# A nanobody interface with a UPF0033 domain protein

The target was a UPF0033 domain-containing protein from Rhodospirillales, and the sequence used may represent just one domain of it. Its binding site combined a helical surface with neighboring strands and a loop.

Target sequence: MTEQNNYSLDITADVCPMTFVRAKLLIEKMSPGQLAEIRLKGMEPLINVPRSLAELGHEIVSIQAEDGAATDGPHRLVVRKK

The binder was a 113-residue nanobody (VHH), numbered sequentially along its chain rather than by an antibody scheme.

Starting sequence: DVQLQASGGGSVQAGGSLRLSCVASQNLPINAVLGWYRQVPGSQRERVALITQFLSLYAGSVEGRFTISRDNAKNSIYLQMNNLKPEDSAVYYCRATDSGVYWGQGTQVTVSS

Computed backbone of the complex, before any changes:
Amino acid sequence: MTEQNNYSLDITADVCPMTFVRAKLLIEKMSPGQLAEIRLKGMEPLINVPRSLAELGHEIVSIQAEDGAATDGPHRLVVRKK
Amino acid sequence: DVQLQASGGGSVQAGGSLRLSCVASQNLPINAVLGWYRQVPGSQRERVALITQFLSLYAGSVEGRFTISRDNAKNSIYLQMNNLKPEDSAVYYCRATDSGVYWGQGTQVTVSS
């Protein structure tokens, strides 16, 4: 583990609810103020993961589609733990 | 409860455009998931477009041709449909999800070749 101050997770191979479960478990390991970058795709994860993390009180800093991705293709979600 | 009224359907030729509207009876919360679905007889309703507070998402078959938008001042969501094709013919329904699920009445879209 070479990036001890930043967290990253790729859940593009997961389906709900495992997408949110894995995102939540990552954030639970973090300290308040730390950032995580989560790579996700698909209509259900793109709707549910940011919404559920925001409902838990975390800050959704950005969501950006990767270059050339379809609307439901891979995105990078940046979340700050609160 | 929230009531949704969909309108704007009609008949157009292929390549044409239509704009669907859906008006809510009261303000929808910012975290609501809003969208348009469509159904042809004998099939399940299919997701066409969704809008959240963070992003808009489209079915692959309509991407680049349809645009969903939200106007909070008018309690409305819209679907701008451009470059319409015969396979877009269906009854279109708006839907809102917050603490419950609310459906609008359908509006028929018919695209002739």

All structures and effects on binding were computed, not measured. Each round mutated the best nanobody so far, called the parent sequence, and was judged against it.

## CDR2 position 54

Round 1 tested Phe54→Val. The binder's phenylalanine lay against target Pro50 and Ala54 in a helix and Ile60 and Ile63 in a strand. The mutation was predicted to diminish binding sharply, and the complex could not be modelled reliably. Valine was probably too short to span this hydrophobic patch.

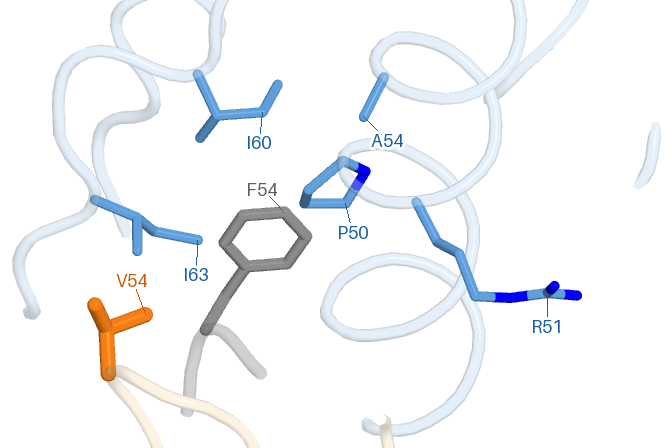
Phe54→Val near target Pro50, Ala54, Ile60 and Ile63, with the old side chain gray, the new one orange and target residues blue. Here and below, any dashes link polar atoms that lie close in one sampled model; some don't hold up in repeat predictions, and the text doesn't count them.

Round 2, Phe54→Glu, put an acid in place of the same ring. Predicted binding fell steeply, with no dependable placement of the nanobody. Burying a carboxylate among nonpolar groups would cost it its hydration, a likely penalty on top of losing the ring.

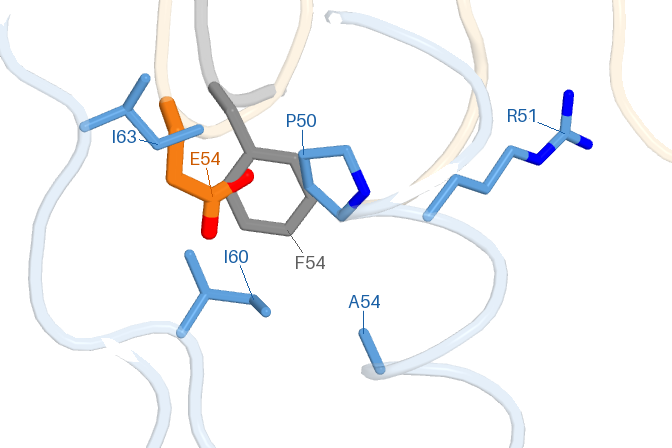
Phe54→Glu beside target Pro50, Arg51, Ala54, Ile60 and Ile63.

In round 3, Phe54→Met offered that patch a long, flexible, nonpolar side chain. This was also predicted to diminish binding greatly, leaving the pose uncertain. Hydrophobicity alone seemed insufficient, and the breadth and rigidity of the ring may have mattered.

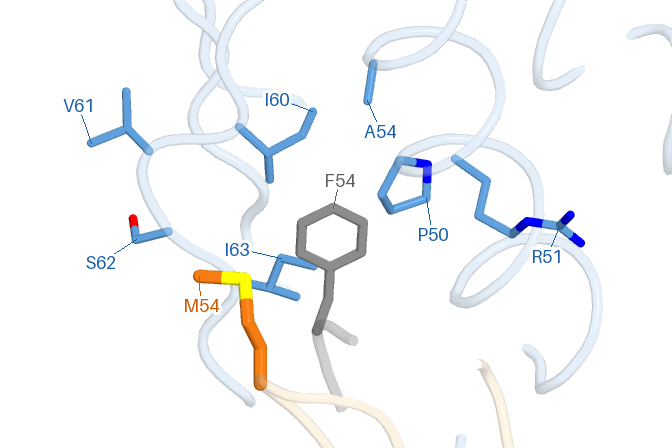
Phe54→Met with target Pro50, Ala54 and Ile60 through Ile63.

## CDR2 and CDR1 along the helical surface

Round 4 combined Leu50→Tyr/Leu57→Phe. Binder Leu50 touched target Ile47, while Leu57 touched target Met43, Leu46 and Ile47. A large loss of binding was predicted, and no trustworthy complex emerged. The rings may have crowded the helical surface, though this round could not separate their effects.

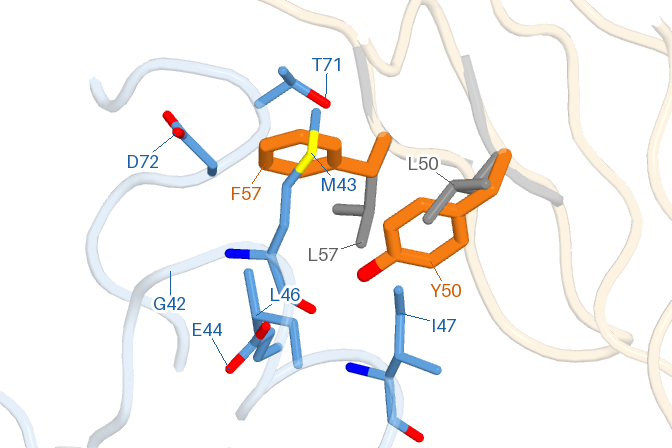
Leu50→Tyr/Leu57→Phe overlaid on the parent's pose, near target Met43, Leu46 and Ile47.

Round 5 introduced Leu50→Thr/Ser56→Gly, shortening the side chain against target Ile47 and changing a residue hydrogen-bonded to target Thr71 through backbone. The pair was predicted to diminish binding severely, and the docking was unresolved. Less coverage of Ile47, a looser loop or both could have been responsible.

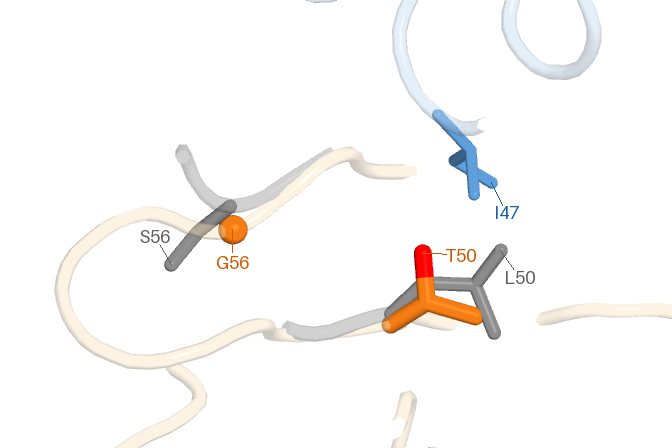
Leu50→Thr/Ser56→Gly overlaid on the parent's pose, beside target Ile47.

In round 6, Leu55→Gly removed the binder side chain resting on target Leu46. Computed binding dropped heavily, without a credible pose. Glycine presumably gave up the nonpolar contact while making CDR2 more flexible.

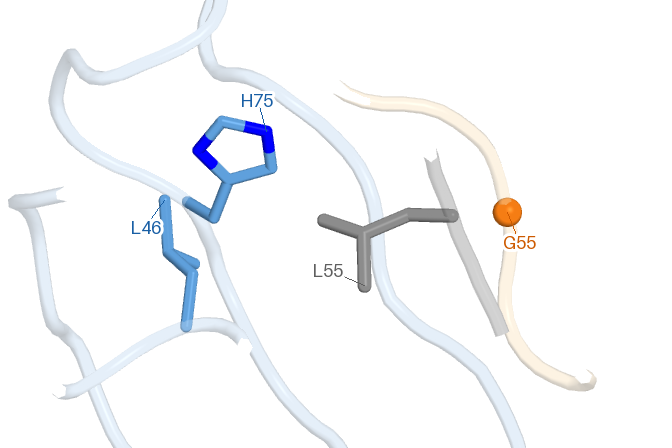
Leu55→Gly near target Leu46 and His75.

Round 7 made Phe54→Lys, exchanging the ring on target Pro50, Ala54, Ile60 and Ile63 for a positively charged chain. Binding was predicted to be greatly diminished, and the nanobody had no settled position. Lysine likely reproduced neither the ring's shape nor its nonpolar character.

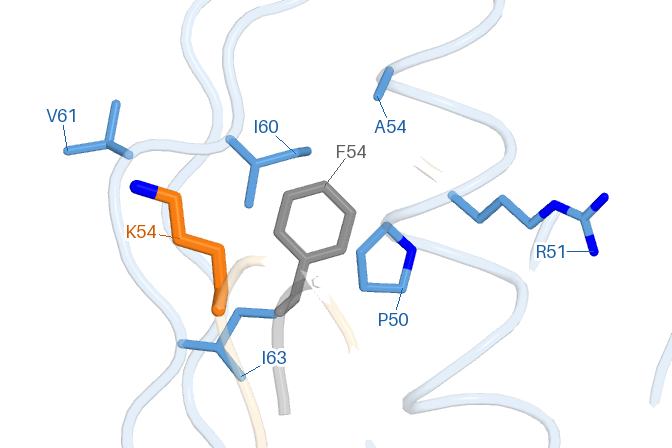
Phe54→Lys among target Pro50, Arg51, Ala54, Ile60 and Ile63.

Round 8 paired Val33→Ser/Phe54→Leu. Val33, in CDR1, contacted target Ile47 and Arg51, and Phe54 covered its hydrophobic patch. The pair was predicted to diminish binding, though less drastically than the earlier mutations, and again the pose was unreliable. Both changes reduced nonpolar surface, so either could have contributed.

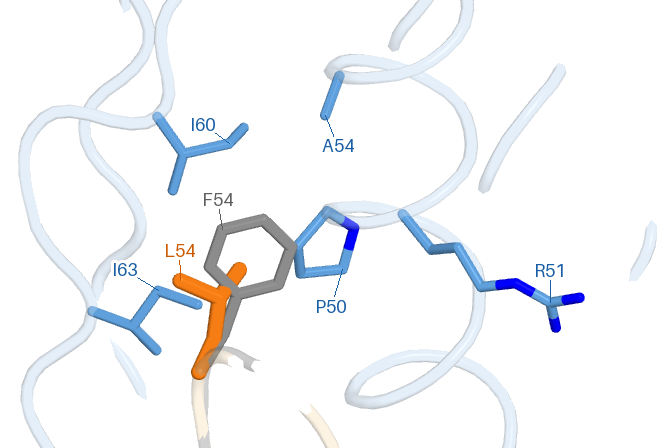
The Phe54→Leu mutation overlaid on the parent's pose, with target Pro50, Ala54, Ile60 and Ile63.

Round 9 tested Leu57→Pro, at the residue touching target Met43, Leu46 and Ile47. It was predicted to boost binding and became the parent sequence. Proline kept the contacts with Met43 and Ile47 but not Leu46. Elsewhere, binder Asn31 gained a backbone hydrogen bond with target Arg51. Binder Glu63 gained a hydrogen bond to target Thr71, while also approaching the like-charged target Asp72. Proline restricts the backbone, so it may have held CDR2 in a favorable shape, outweighing the lost contact.

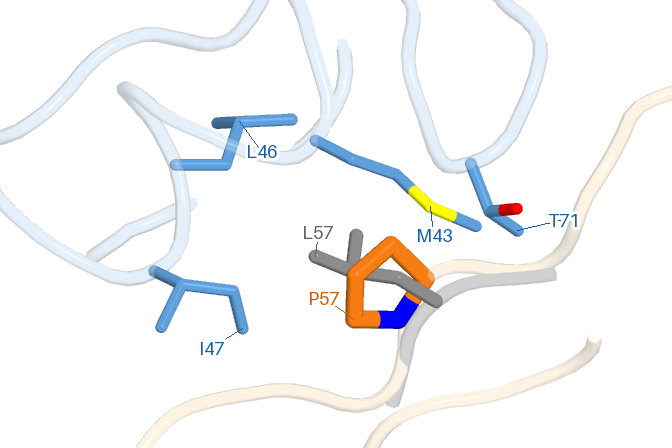
Leu57→Pro with target Met43, Leu46, Ile47 and Thr71.

Round 10 added Leu50→Pro/Leu55→Ile to the Pro57 parent, altering the residues against target Ile47 and Leu46, respectively. Predicted binding collapsed, and no reliable arrangement was found. Proline was the more radical change and might have distorted the binder's backbone, but the pair alone could not establish that.

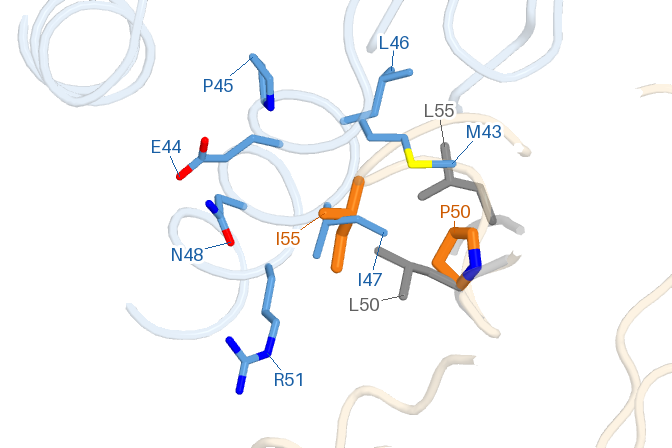
Leu50→Pro/Leu55→Ile overlaid on the parent's pose, along target Met43 to Asn48.

Round 11 brought Asn31→Asp/Phe54→Leu. Binder Asn31 had the backbone hydrogen bond with target Arg51, and Phe54 now contacted target Pro50, Ala54 and Ile60. The combination was predicted to diminish binding strongly, with the pose left in doubt. Losing the ring was a plausible cause, although the aspartate's effect was not isolated.

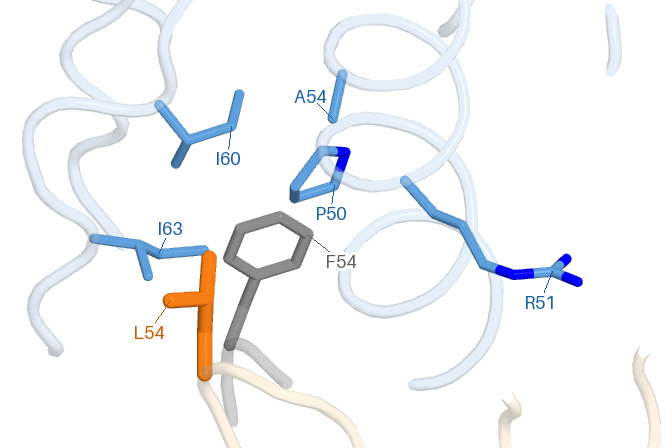
The Phe54→Leu mutation overlaid on the parent's pose, near target Pro50, Arg51, Ala54 and Ile60.

Round 12 examined Leu50→Pro alone, at the contact with target Ile47. Once more a steep decline in binding was predicted, without a convincing complex. This mutation was therefore enough to account for round 10. Proline lacks leucine's reach and a backbone NH, which probably suited position 50 poorly despite its benefit at 57.

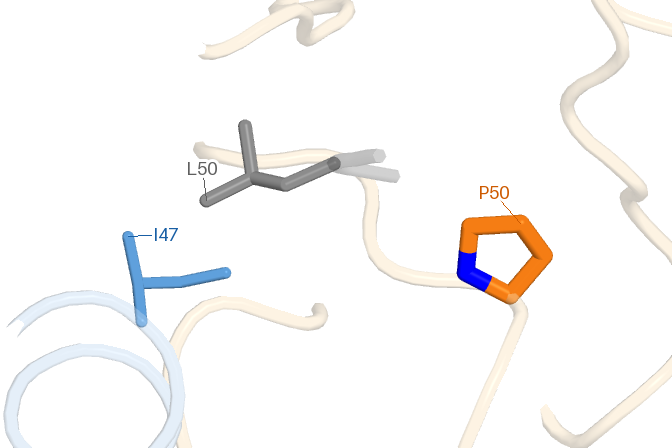
Leu50→Pro overlaid on the parent's pose, next to target Ile47.

Round 13 took the other half of that pair, Leu55→Ile, at the contact with target Leu46. Predicted binding was essentially unchanged, and the parent sequence was retained. Isoleucine still met Leu46, and binder Phe54 picked up a contact with target Arg51. Considered alongside glycine, this suggested that position 55 needed nonpolar bulk but tolerated different branching.

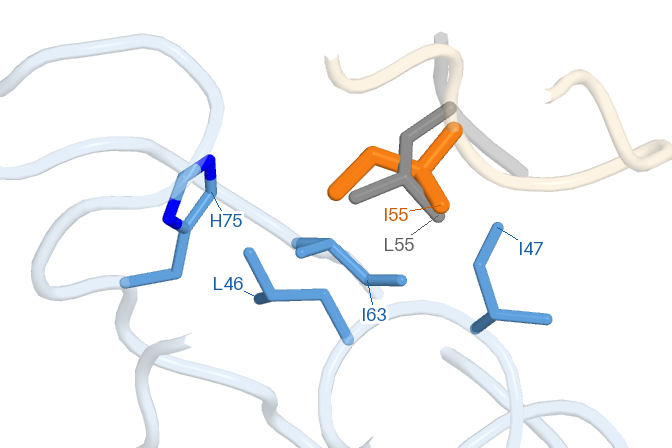
Leu55→Ile with target Leu46, Ile47, Ile63 and His75.

## The Thr71 loop and neighboring contacts

Round 14 combined Phe54→Ile/Tyr58→His. Phe54 sat on target Pro50, Ala54 and Ile60, while Tyr58 lay against target Thr71 and shared a backbone hydrogen bond with it. The mutations were predicted to diminish binding greatly, and the binding mode was indeterminate. Replacing Phe54 could have sufficed, so little was learned about histidine.

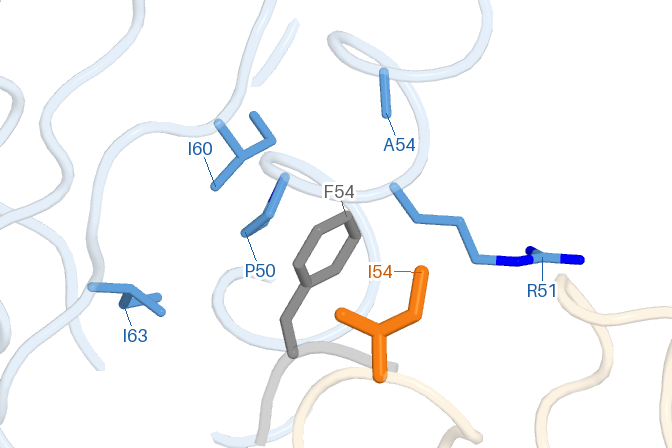
The Phe54→Ile mutation overlaid on the parent's pose, among target Pro50, Ala54, Ile60 and Ile63.

In round 15, Tyr58→Lys/Asp98→Asn changed the ring against target Thr71 and a CDR3 residue that only grazed target Arg51. Modelled binding was much weaker, with no dependable pose. Lost aromatic packing or lost negative charge near the arginine might explain this, and the two could not be distinguished.

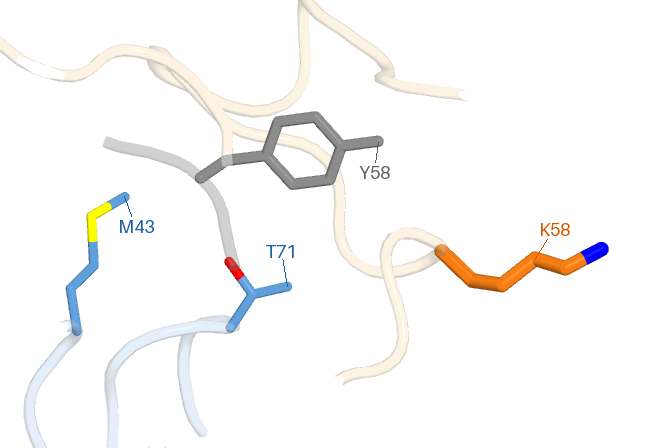
The Tyr58→Lys mutation overlaid on the parent's pose, near target Met43 and Thr71.

Round 16 made Ser56→Ala, at a residue that by then only brushed target Thr71. The prediction showed no appreciable change in binding, so serine stayed. Alanine made the same marginal contact, suggesting that the hydroxyl contributed little.

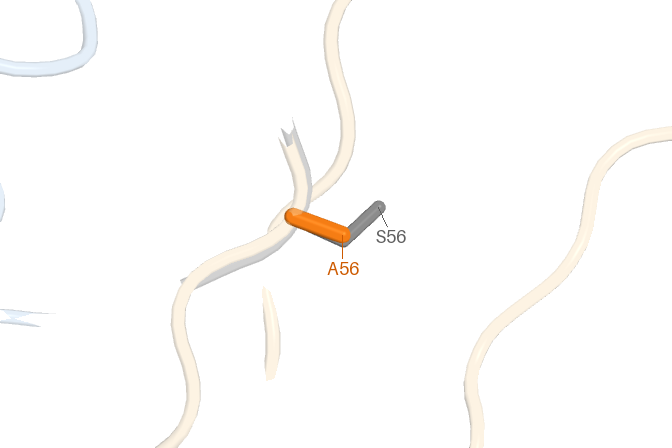
Ser56→Ala, with no target residue close enough to be drawn.

## Contacts around Ile47 and Arg51

Round 17 applied Leu50→Tyr by itself, at the residue facing target Ile47. It was predicted to diminish binding substantially, and the nanobody could not be placed with confidence. A broad, rigid ring apparently did not fit here, which could also account for round 4 without implicating Phe57.

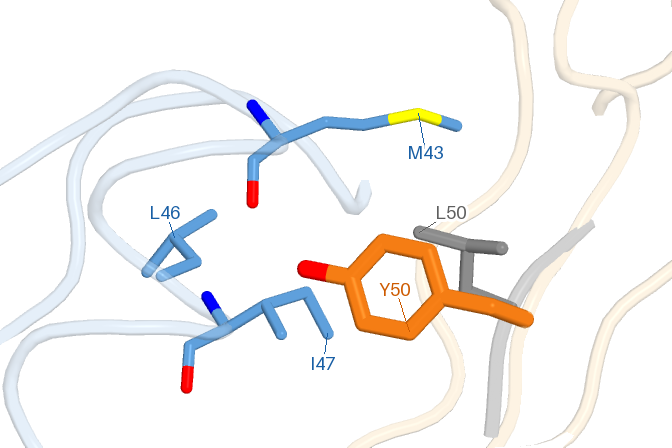
Leu50→Tyr overlaid on the parent's pose, with target Met43, Leu46 and Ile47.

Round 18 tried Leu50→Met at the same contact with target Ile47. The mutation was predicted to boost binding greatly and was carried forward alongside Pro57. Methionine touched both Ile47 and target Met43, and binder Arg47 gained contact with target Glu44. Meanwhile, binder Asn31 lost its hydrogen bond with target Arg51, and Pro57 no longer touched Ile47. A slender, flexible chain probably adapted to a space that tyrosine crowded and proline could not fill.

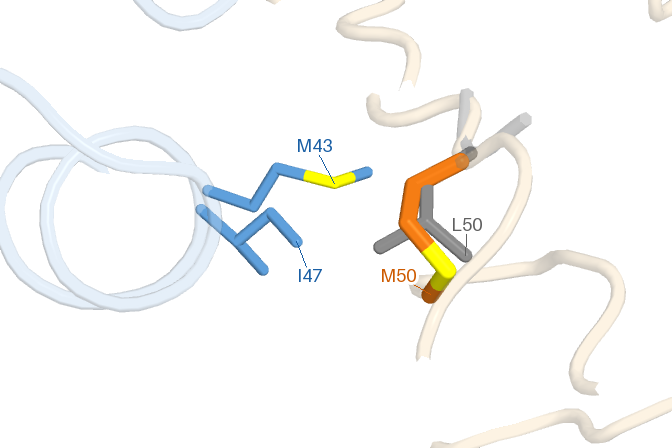
Leu50→Met against target Met43 and Ile47.

Round 19 introduced Ser56→Thr/Thr97→Glu. Ser56 skimmed target Thr71, and Thr97, in CDR3, had no consistent target contact. Together they were predicted to boost binding, and both were kept. Glu97 lay against target Arg51 and formed a salt bridge with it, while Thr56 remained marginal. Binder Leu55 gained contact with target His75, and Met50 lost contact with target Met43. The salt bridge was the likeliest source of the gain, although neither mutation was tested alone.

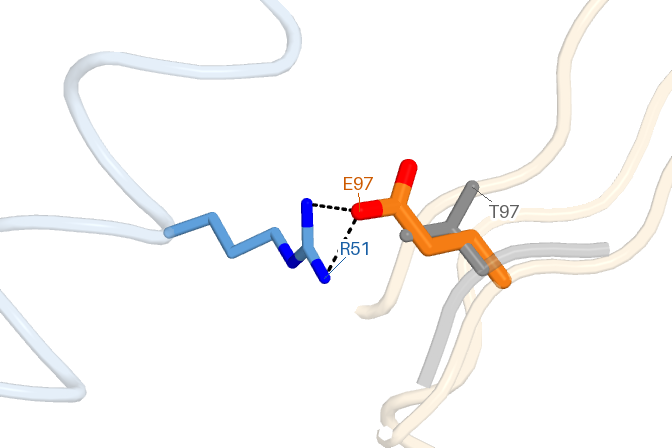
The Thr97→Glu mutation beside target Arg51.

## The interface as a whole

The best design carried Leu50→Met/Ser56→Thr/Leu57→Pro/Thr97→Glu. It was predicted to bind far better than the starting nanobody, and its interface was modelled with confidence.

Final sequence: DVQLQASGGGSVQAGGSLRLSCVASQNLPINAVLGWYRQVPGSQRERVAMITQFLTPYAGSVEGRFTISRDNAKNSIYLQMNNLKPEDSAVYYCRAEDSGVYWGQGTQVTVSS

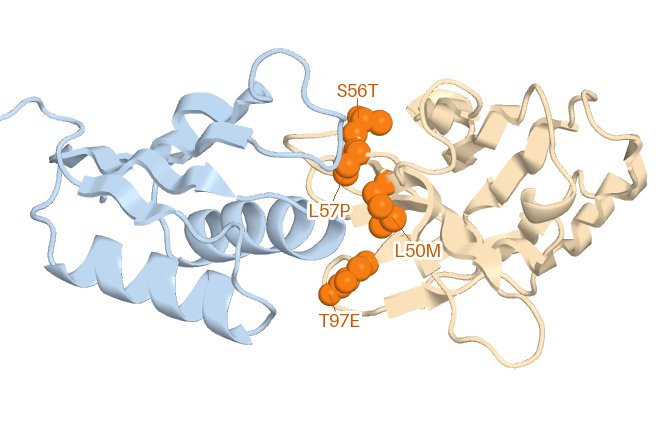
The final complex, with the target pale blue, the binder pale orange and side chains that differ from the start as orange spheres.

The predictions favored a closely fitted hydrophobic center built on CDR2. Binder Phe54 covered target Pro50, Ile60 and Ile63, and no replacement tried preserved predicted binding, although other aromatics were untested. Position 50 favored flexible methionine against target Ile47, which binder Val33 and Thr52 also contacted. Position 55 suited leucine or isoleucine against target Leu46, and position 57 favored proline beside target Met43.

Around this center, the favored design supplied polar partners. Binder Glu97 paired with target Arg51, supported by a backbone hydrogen bond involving Asp98. Binder Tyr58, Gly60 and Glu63 formed hydrogen bonds with the target loop at Thr71 and Asp72. Position 56 appeared tolerant of serine, alanine or threonine.

The predictions argued against nonaromatic residues at binder position 54, tyrosine or proline at 50, and glycine at 55. Replacing Val33, Tyr58 or Asp98 also looked risky, but that evidence came only from paired mutations.